# Mutating a minibinder against putative esterase AF_2264

The target is putative esterase AF_2264.

Target sequence: MRCSVTKFFCSTAKKSQMVERVKDYMYKNDKLFELLDARILEMKEGYAKVEMVVKKEHLNAANVCHGGIIFSLADLAFALASNSHGKLALAIEVSITYMKAAYEGEKLVAEAKEVNLGNKTATYLMEVKNSANKLIALAKGTVYRVNEDFPPTS

Starting binder: DFNFLADLRNLMEFAEDLAEELREMLRTGESGFSRREIRELMRELRAVRREMRREKRSFQRAVLRYGRADDAIYSARYQQIFARLMAIGLALD

Backbone model:
């Protein structure tokens, strides 16, 4: 008996399992989560959403959230989304534009969305927003997709 | 949860699997389907695959140009494509 429809649903379930494996591995092993005190809100194939709260140690000399911290949160979302397919993805280019200042105590959410997935490269758009849903920063990133499994199997 | 590109990619992979199976059925002639039935399914599958490619490009252009795409519009388009592909898959099951 042919199981084409069942095969489709089994394949999508396997992809969801891969996303969970990548999520768990990165949360445990990527030290940037601890440095930012960030958490993963959601992850799917080619998609991730992470959050943090701006703390005093994240402030720049003007007493607003450092642009490097905002970039780092966007970069976490980007790394989760780009590695979500189980193939190692390494960033080769990221550009970011800062739209609005963020302040101590604000909750920031970074969202990464896959726009293109090729054999060798993939492109992502990232948004960082505050709790009032205002755009703090917008970024675009490109990864090189290495022919290597991720997470490592051993 | 709905993610247009990821969900559409899953459908495109399914469509490729269906296309390979239909081509093999036509080549061997031993499938329980007439040659005409196979060609009719292949024609529908080709039409759906063209639509998937068109909608993928439309979504990518919208996100790159406007920073986002309308979830309700693309969800509706996804469901229409999903139904057409499932109909082909069920016909072969």
């Amino acid at each position: 008996m042919r199981c084409s429809v069942t095969k489709f649903f089994c394949s999508t379930a396997k992809k969801s399992q891969m996303v969970e494996r990548v999520k768990d591995y990165m949360y445990k092993n990527d030290k940037l989560f601890e440095l930012l005190d960030a958490r993963i809100l959601e992850m799917k194939e080619g998609y991730a959403k992470v959050e943090m709260v701006v703390k005093k140690e994240h402030l720049n000399a003007a007493n607003v959230c450092h642009g490097g911290i905002i970039f780092s949160l966007a970069d976490l979302a980007f790394a989760l989304a780009s590695n979500s397919h189980g193939k190692l993805a390494l960033a080769i280019e990221v550009s970011i534009t800062y739209m609005k200042a963020a302040y101590e105590g604000e909750k920031l959410v970074a969202e990464a969305k896959e726009v293109n997935l090729g054999n060798k490269t993939a492109t992502y758009l990232m948004e960082v927003k505050n709790s009032a849903n205002k755009l703090i920063a917008l970024a675009k990133g490109t990864v090189y997709r290495v022919n290597e499994d991720f997470p490592p199997t051993s | 949860d709905f993610n247009f590109l990821a969900d559409l990619r899953n459908l495109m992979e399914f469509a490729e699997d269906l296309a390979e199976e239909l081509r093999e059925m036509l080549r061997t002639g031993e499938s329980g389907f007439s040659r005409r039935e196979i060609r009719e399914l292949m024609r529908e599958l080709r039409a759906v695959r063209r639509e998937m490619r068109r909608e993928k490009r439309s979504f990518q252009r919208a996100v790159l140009r406007y920073g986002r795409a309308d979830d309700a519009i693309y969800s509706a388009r996804y469901q229409q494509i999903f139904a057409r592909l499932m109909a082909i898959g069920l016909a072969l099951d």

All structures and binding effects here are computed predictions, and none has been measured.

## 1. N3->D/R9->K

In the starting binder, which is the first reference, loop residue N3 hydrogen-bonds to the backbone of target E45. Binder R9, in helix 1, forms a salt bridge with target E114 and lies against target L117.

Computed binding goes down sharply, and the mutant has no reliable placement on the target. Aspartate may be repelled near target E45, or the shorter lysine may fail to reproduce arginine's contacts; the effects cannot be separated.

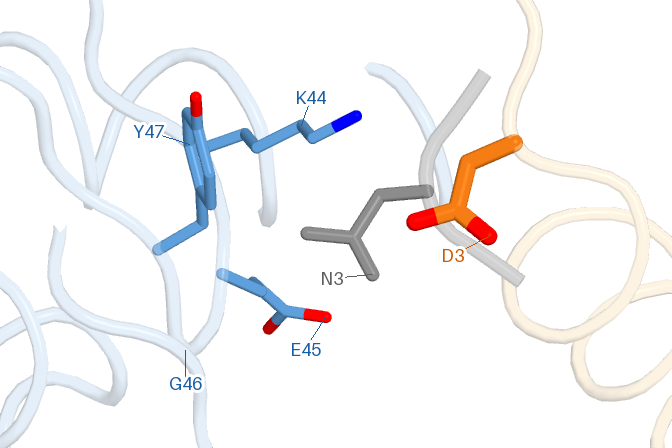
N3->D near target K44, E45 and Y47, with the old side chain gray, the new one orange and target residues blue. Dashes in these pictures mark polar contacts in a single prediction; the discussion ignores those that don't recur across predictions.

## 2. N3->H/F14->Y

Binder N3, the partner of the target E45 backbone, changes along with F14, which rests against target S4 and F8 from helix 1.

Computed binding is essentially unchanged, and the reference stays. H3 hydrogen-bonds to target E42 and meets target K44 and Y47. Y14 keeps the old ring contacts and adds hydrogen bonds to the backbone of target C3 and S4. These additions may be offset elsewhere, as binder N10 and D93 lose their hydrogen bonds to target E45 and S4, respectively.

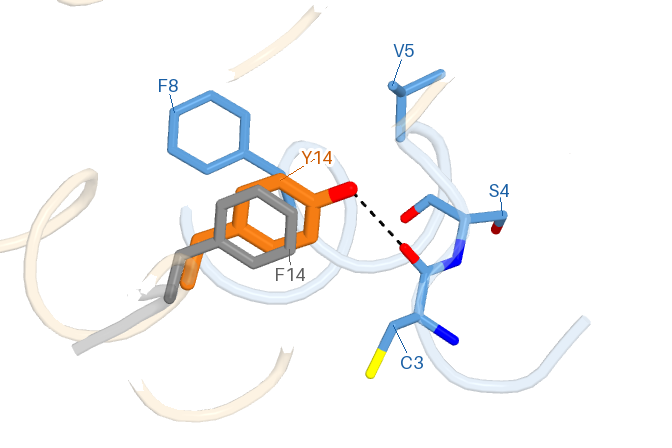
F14->Y beside target C3, S4, V5 and F8.

## 3. F2->T

F2, in the binder's opening loop, only grazes target K44.

The mutation is predicted to improve binding, and this mutant becomes the reference. T2 settles against target K113. Farther away, binder N10 gains contact with target K15, binder M86 reaches target F9, and the backbone of binder L92 hydrogen-bonds to target R2. A small polar residue probably suits this lysine-rich patch better than a largely unused aromatic ring.

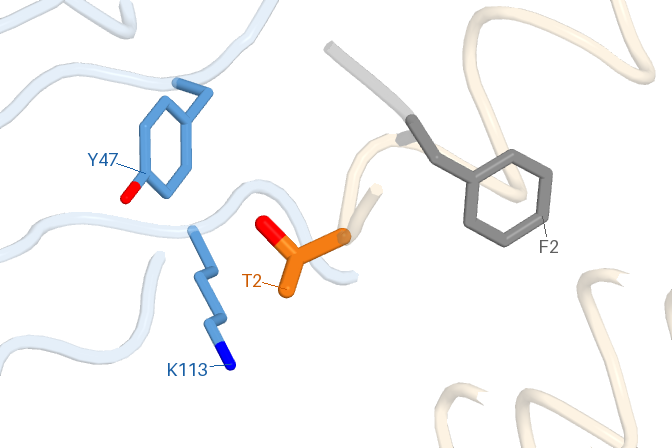
F2->T near target Y47 and K113, with the old binder overlaid on the new pose.

## 4. T2->E/L5->K/L11->I/Q60->R

Binder T2 touches target K113. In helix 1, L5 rests on target V115 and L11 on target F8, while Q60 in helix 2 skims target V115 and N116.

The predicted loss is large, and the mutations are dropped. No dependable bound arrangement emerges. Placing a charged lysine against hydrophobic target V115 is a plausible cause, though any of the other mutations could contribute.

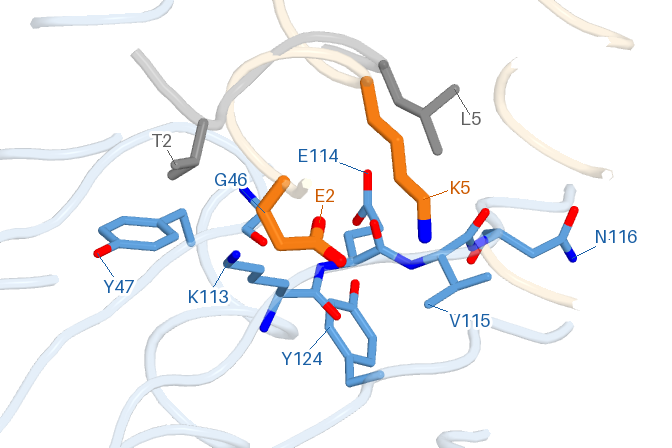
T2->E and L5->K overlaid on the earlier pose, near target Y47, K113, E114 and V115.

## 5. L5->M/D93->Q

Binder L5 contacts target V115. D93, the binder's last residue, lies against target C3 and S4 and hydrogen-bonds to the backbone of target S4 and V5.

The modelled interface improves, and both mutations enter the reference. M5 spans target E114 and V115, whereas Q93 retains only the contact with target C3. Binder D17 gains a salt bridge to target K7, and binder N3 meets target Y47, although binder L90 and L92 lose contacts. Flexible methionine may cover more surface while staying hydrophobic, but neither mutation is tested alone.

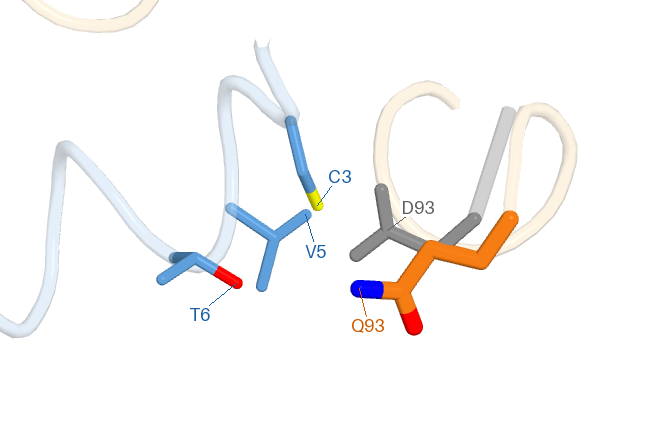
D93->Q near target C3, V5 and T6, with the old binder overlaid on the new pose.

## 6. A6->L/F14->R/D17->E/G67->R

Along binder helix 1, A6 touches target E45, F14 covers target S4, V5 and F8, and D17 bonds with target S4 and K7. Loop residue G67 has only marginal contact with target L125 and L138.

The predicted effect is strongly negative, so the reference stands. The mutant cannot be placed with confidence. Replacing the aromatic ring beside target V5 and F8 with a charge is a likely cost, and the added bulk at positions 6 and 67 may also interfere.

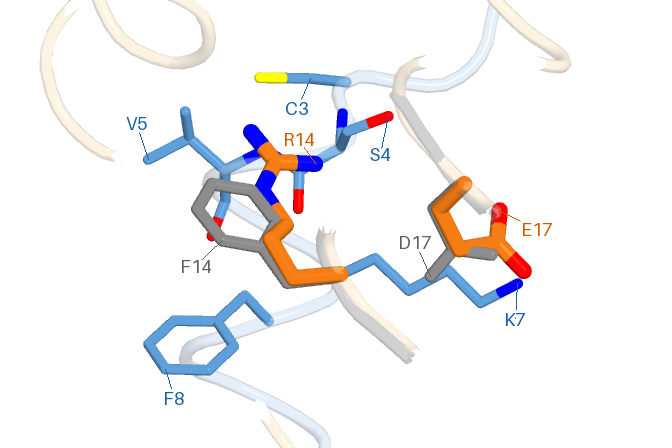
F14->R and D17->E overlaid on the earlier pose, beside target S4, V5, K7 and F8.

## 7. T2->M/G67->Y

In the current reference, binder T2 lightly brushes target Y47 and K113, as binder G67 does target L125 and L138.

Computed binding goes down steeply, and neither mutation is kept. There is no trustworthy complex to inspect. The loop may need glycine's small size or backbone freedom, though the loss of polar T2 could matter too.

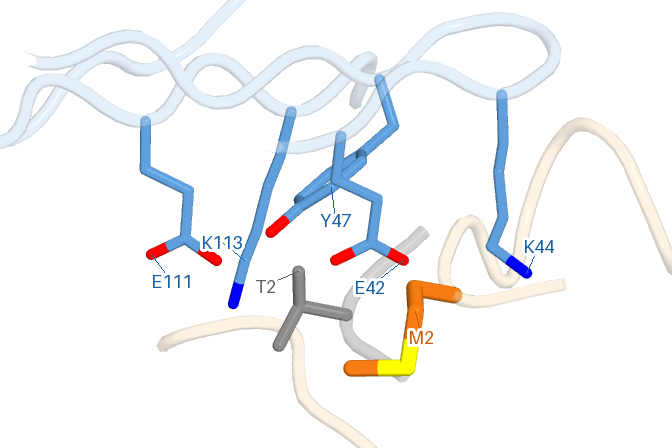
T2->M among target E42, K44, Y47, E111 and K113.

## 8. F59->Y

F59, in binder helix 2, sits just within reach of target E114.

The added hydroxyl is predicted to impair binding, and the reference is retained. Y59 makes only glancing contact with target K113. In binder helix 1, F14, L18 and E21 gain contact with target C3, while some contacts with target S4 and V5 disappear. That shift may be the cost; the contacts at position 59 explain little.

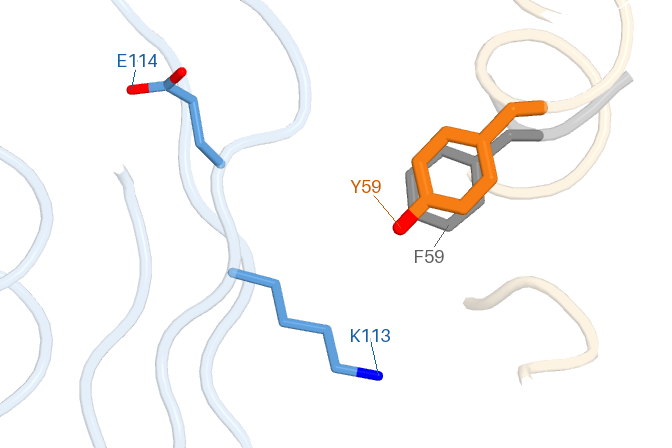
F59->Y next to target K113 and E114.

## 9. N10->Y

N10, in binder helix 1, hydrogen-bonds to target K15 and E45.

The modelled interface deteriorates greatly, so N10 stays. Y10 leans on target K15 without either hydrogen bond, and binder A6 loses touch with target E45. Asparagine's compact amide can both donate and accept hydrogen bonds, which probably lets it bridge these oppositely charged residues where a bulky ring cannot.

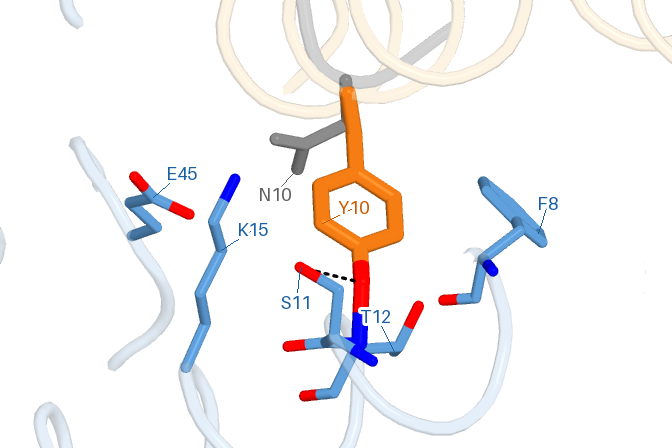
N10->Y among target F8, S11, T12, K15 and E45.

## 10. D7->E/L18->I/E21->D/F59->Y

In binder helix 1, D7 has no persistent target contact, L18 rests on target S4, and E21 hydrogen-bonds to that serine's side chain and backbone. Binder F59 grazes target E114.

Computed binding goes up, and the whole set passes into the reference. D21 keeps a hydrogen bond to target S4 and reaches target R2, which binder M25 and the backbone of binder S31 now also engage. Binder D17 trades its salt bridge with target K7 for packing against target S4. E7, I18 and Y59 make little or no contact.

A closer fit around target R2 may explain the predicted gain. Since F59->Y alone is unfavorable, the benefit probably comes from the other mutations or from the combination.

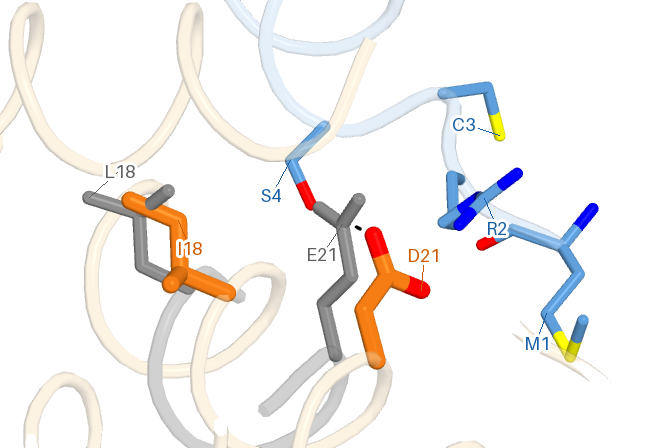
E21->D and L18->I beside target M1, R2, C3 and S4.

## 11. D17->M/S31->P/Y59->A/G89->R

Binder D17 lies against target S4, and the backbone of loop residue S31 hydrogen-bonds to target R2. Binder Y59 skims target K113 and E114, while G89 in helix 3 just reaches target V5.

The result is a large predicted loss, and the set is discarded. No convincing bound position is found. Proline may distort the loop that holds target R2, or arginine may crowd target V5, but no single cause is isolated.

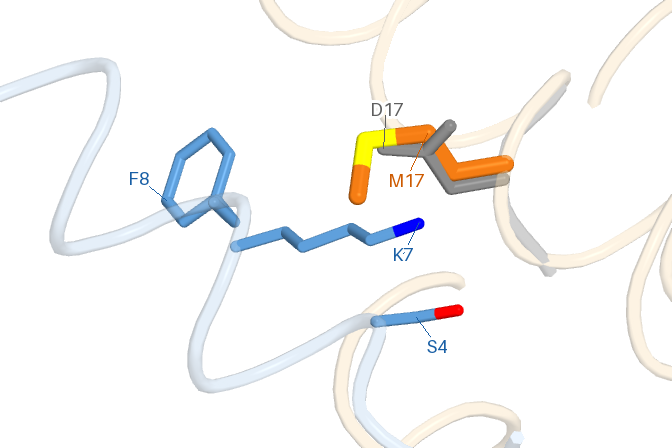
D17->M overlaid on the earlier pose, near target S4, K7 and F8.

## 12. L64->A

L64, in binder helix 2, makes no lasting contact with the target.

The predicted effect is negative, and leucine is kept. A64 also stays clear of the target, while binder E24 loses contact with target M1. Leucine may support the binder's own fold, but the contacts do not establish this.

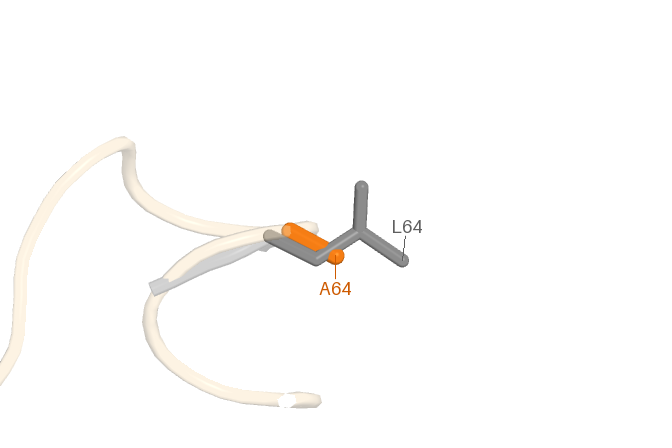
L64->A, with no target residue close enough to draw.

## 13. L64->A/Q80->S

Neither binder L64 nor Q80, in helix 3, consistently touches the target.

Computed binding goes down, leaving the reference in place. The new residues make no stable target contacts, and binder N3 and E24 lose touch with target K44 and M1, respectively. L64->A is unfavorable by itself, so the part played by S80 is unclear.

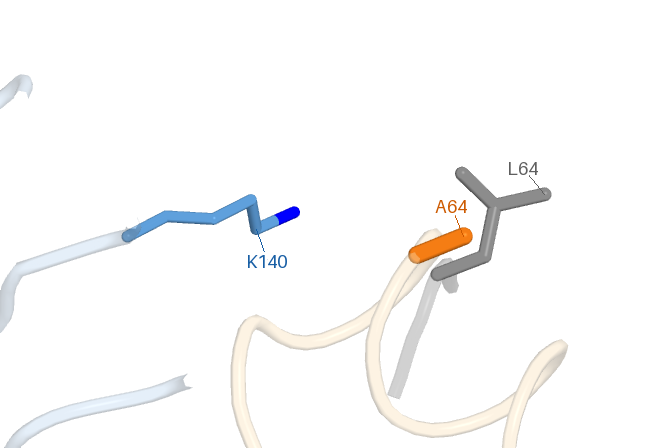
L64->A with target K140.

## 14. R23->E/Q80->S

Binder R23, in helix 1, lacks a regular target partner, as does Q80.

The pair is predicted to impair binding and is not adopted. Neither new residue engages the target, and binder E24 again parts from target M1. Reversing the charge next to E24 might disturb this end of the helix, although S80 could also be responsible.

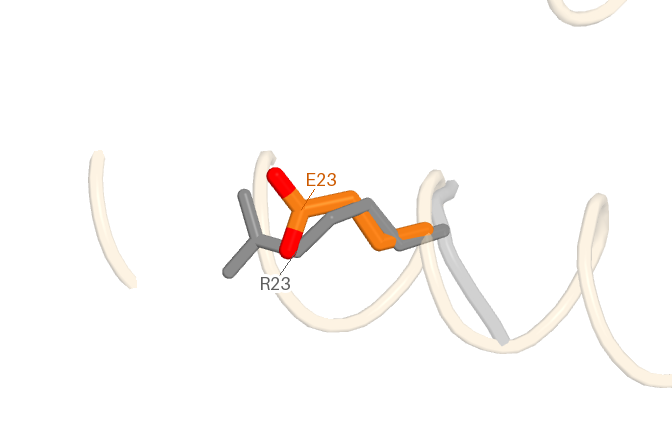
R23->E, with no target residue near enough to show.

## 15. R23->E/L64->A

Binder R23 and L64, both without sustained target contact, now change together.

The modelled interface deteriorates, and the reference holds. The contacts are unchanged and offer no explanation, though the result agrees with the earlier mutants carrying either mutation.

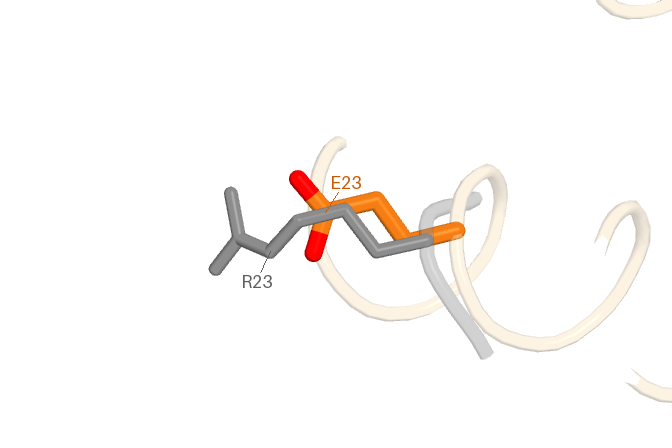
R23->E, with no target residue within drawing range.

## 16. V48->I/L64->A

V48 and L64 both lie in binder helix 2, and neither keeps up a target contact.

The predicted effect is about neutral, so the reference stays. I48 and A64 gain no target partners. Because L64->A alone gives a predicted loss, the larger isoleucine may compensate by restoring hydrophobic bulk within the binder.

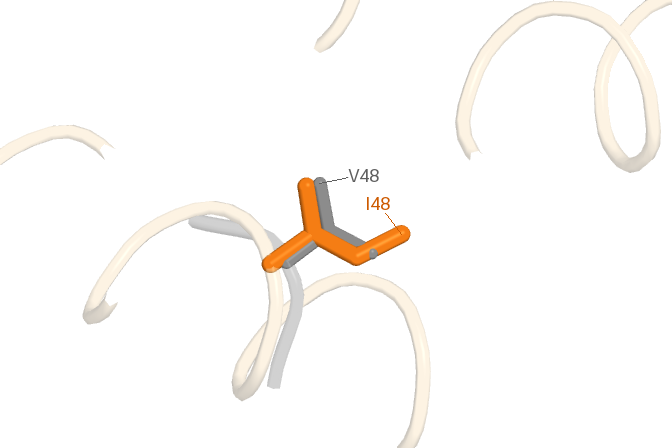
V48->I, with no target residue close enough to appear.

## 17. G67->P/L90->F

Binder G67 sits at the fringe of target L125 and L138, and L90 in helix 3 rests against target V5.

Computed binding goes down by a wide margin, and both mutations are dropped. The mutant's position on the target is uncertain. Proline may force an unsuitable loop shape, or phenylalanine may be too bulky beside target V5.

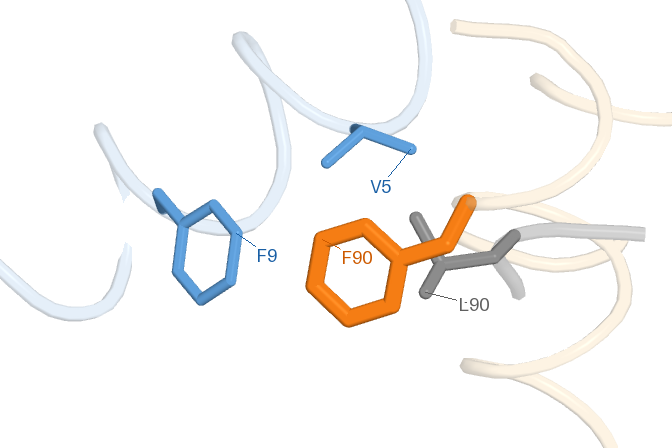
L90->F beside target V5 and F9.

## The final design and what the predictions favor

The best design is mutant 10, which carries F2->T/L5->M/D7->E/L18->I/E21->D/F59->Y/D93->Q relative to the start. Its predicted gain over the starting binder is large, and its interface is modelled with confidence.

Final binder: DTNFMAELRNLMEFAEDIAEDLREMLRTGESGFSRREIRELMRELRAVRREMRREKRSYQRAVLRYGRADDAIYSARYQQIFARLMAIGLALQ

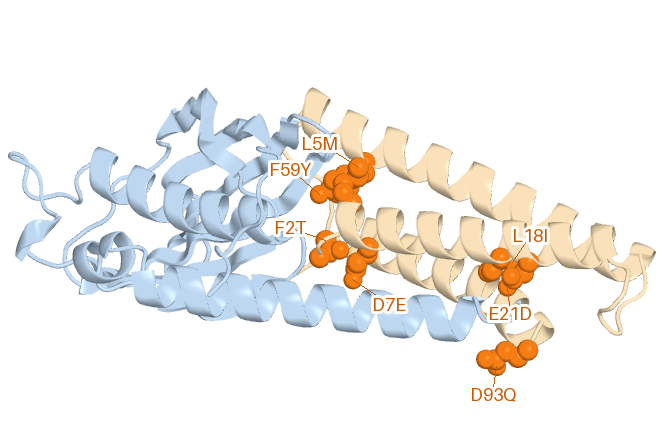
The whole final complex, with the target pale blue, the binder pale orange and side chains that differ from the start as orange spheres.

The predictions favor hydrophobic cover for target V5, F8 and F9, supplied by binder L11, F14, F82, M86 and L90. Tyrosine appears tolerable at position 14, where it preserves the ring. Target V115 forms another hydrophobic site, met by binder M5 and V63.

Around these sites, the favored side chains are polar and matched to their partners. Binder N10 bridges target K15 and E45, and a lone mutation supports keeping it compact and able to hydrogen-bond. Threonine is preferred to phenylalanine at position 2. In the final model, binder R9, E13, R68 and D71 form salt bridges with target E114, K15, E127 and K113, respectively. Binder N3 and Q60 hydrogen-bond to the target backbone, while binder D21, M25 and S31 gather around target R2.

The predictions argue against tyrosine at position 10 and against trimming L64 on its own, even though it lies off the interface. Less certainly, because the evidence comes from combined mutations, they disfavor positive charges at hydrophobic positions 5 and 14, a charge reversal at R23, and replacing G67 with a bulky or rigid residue.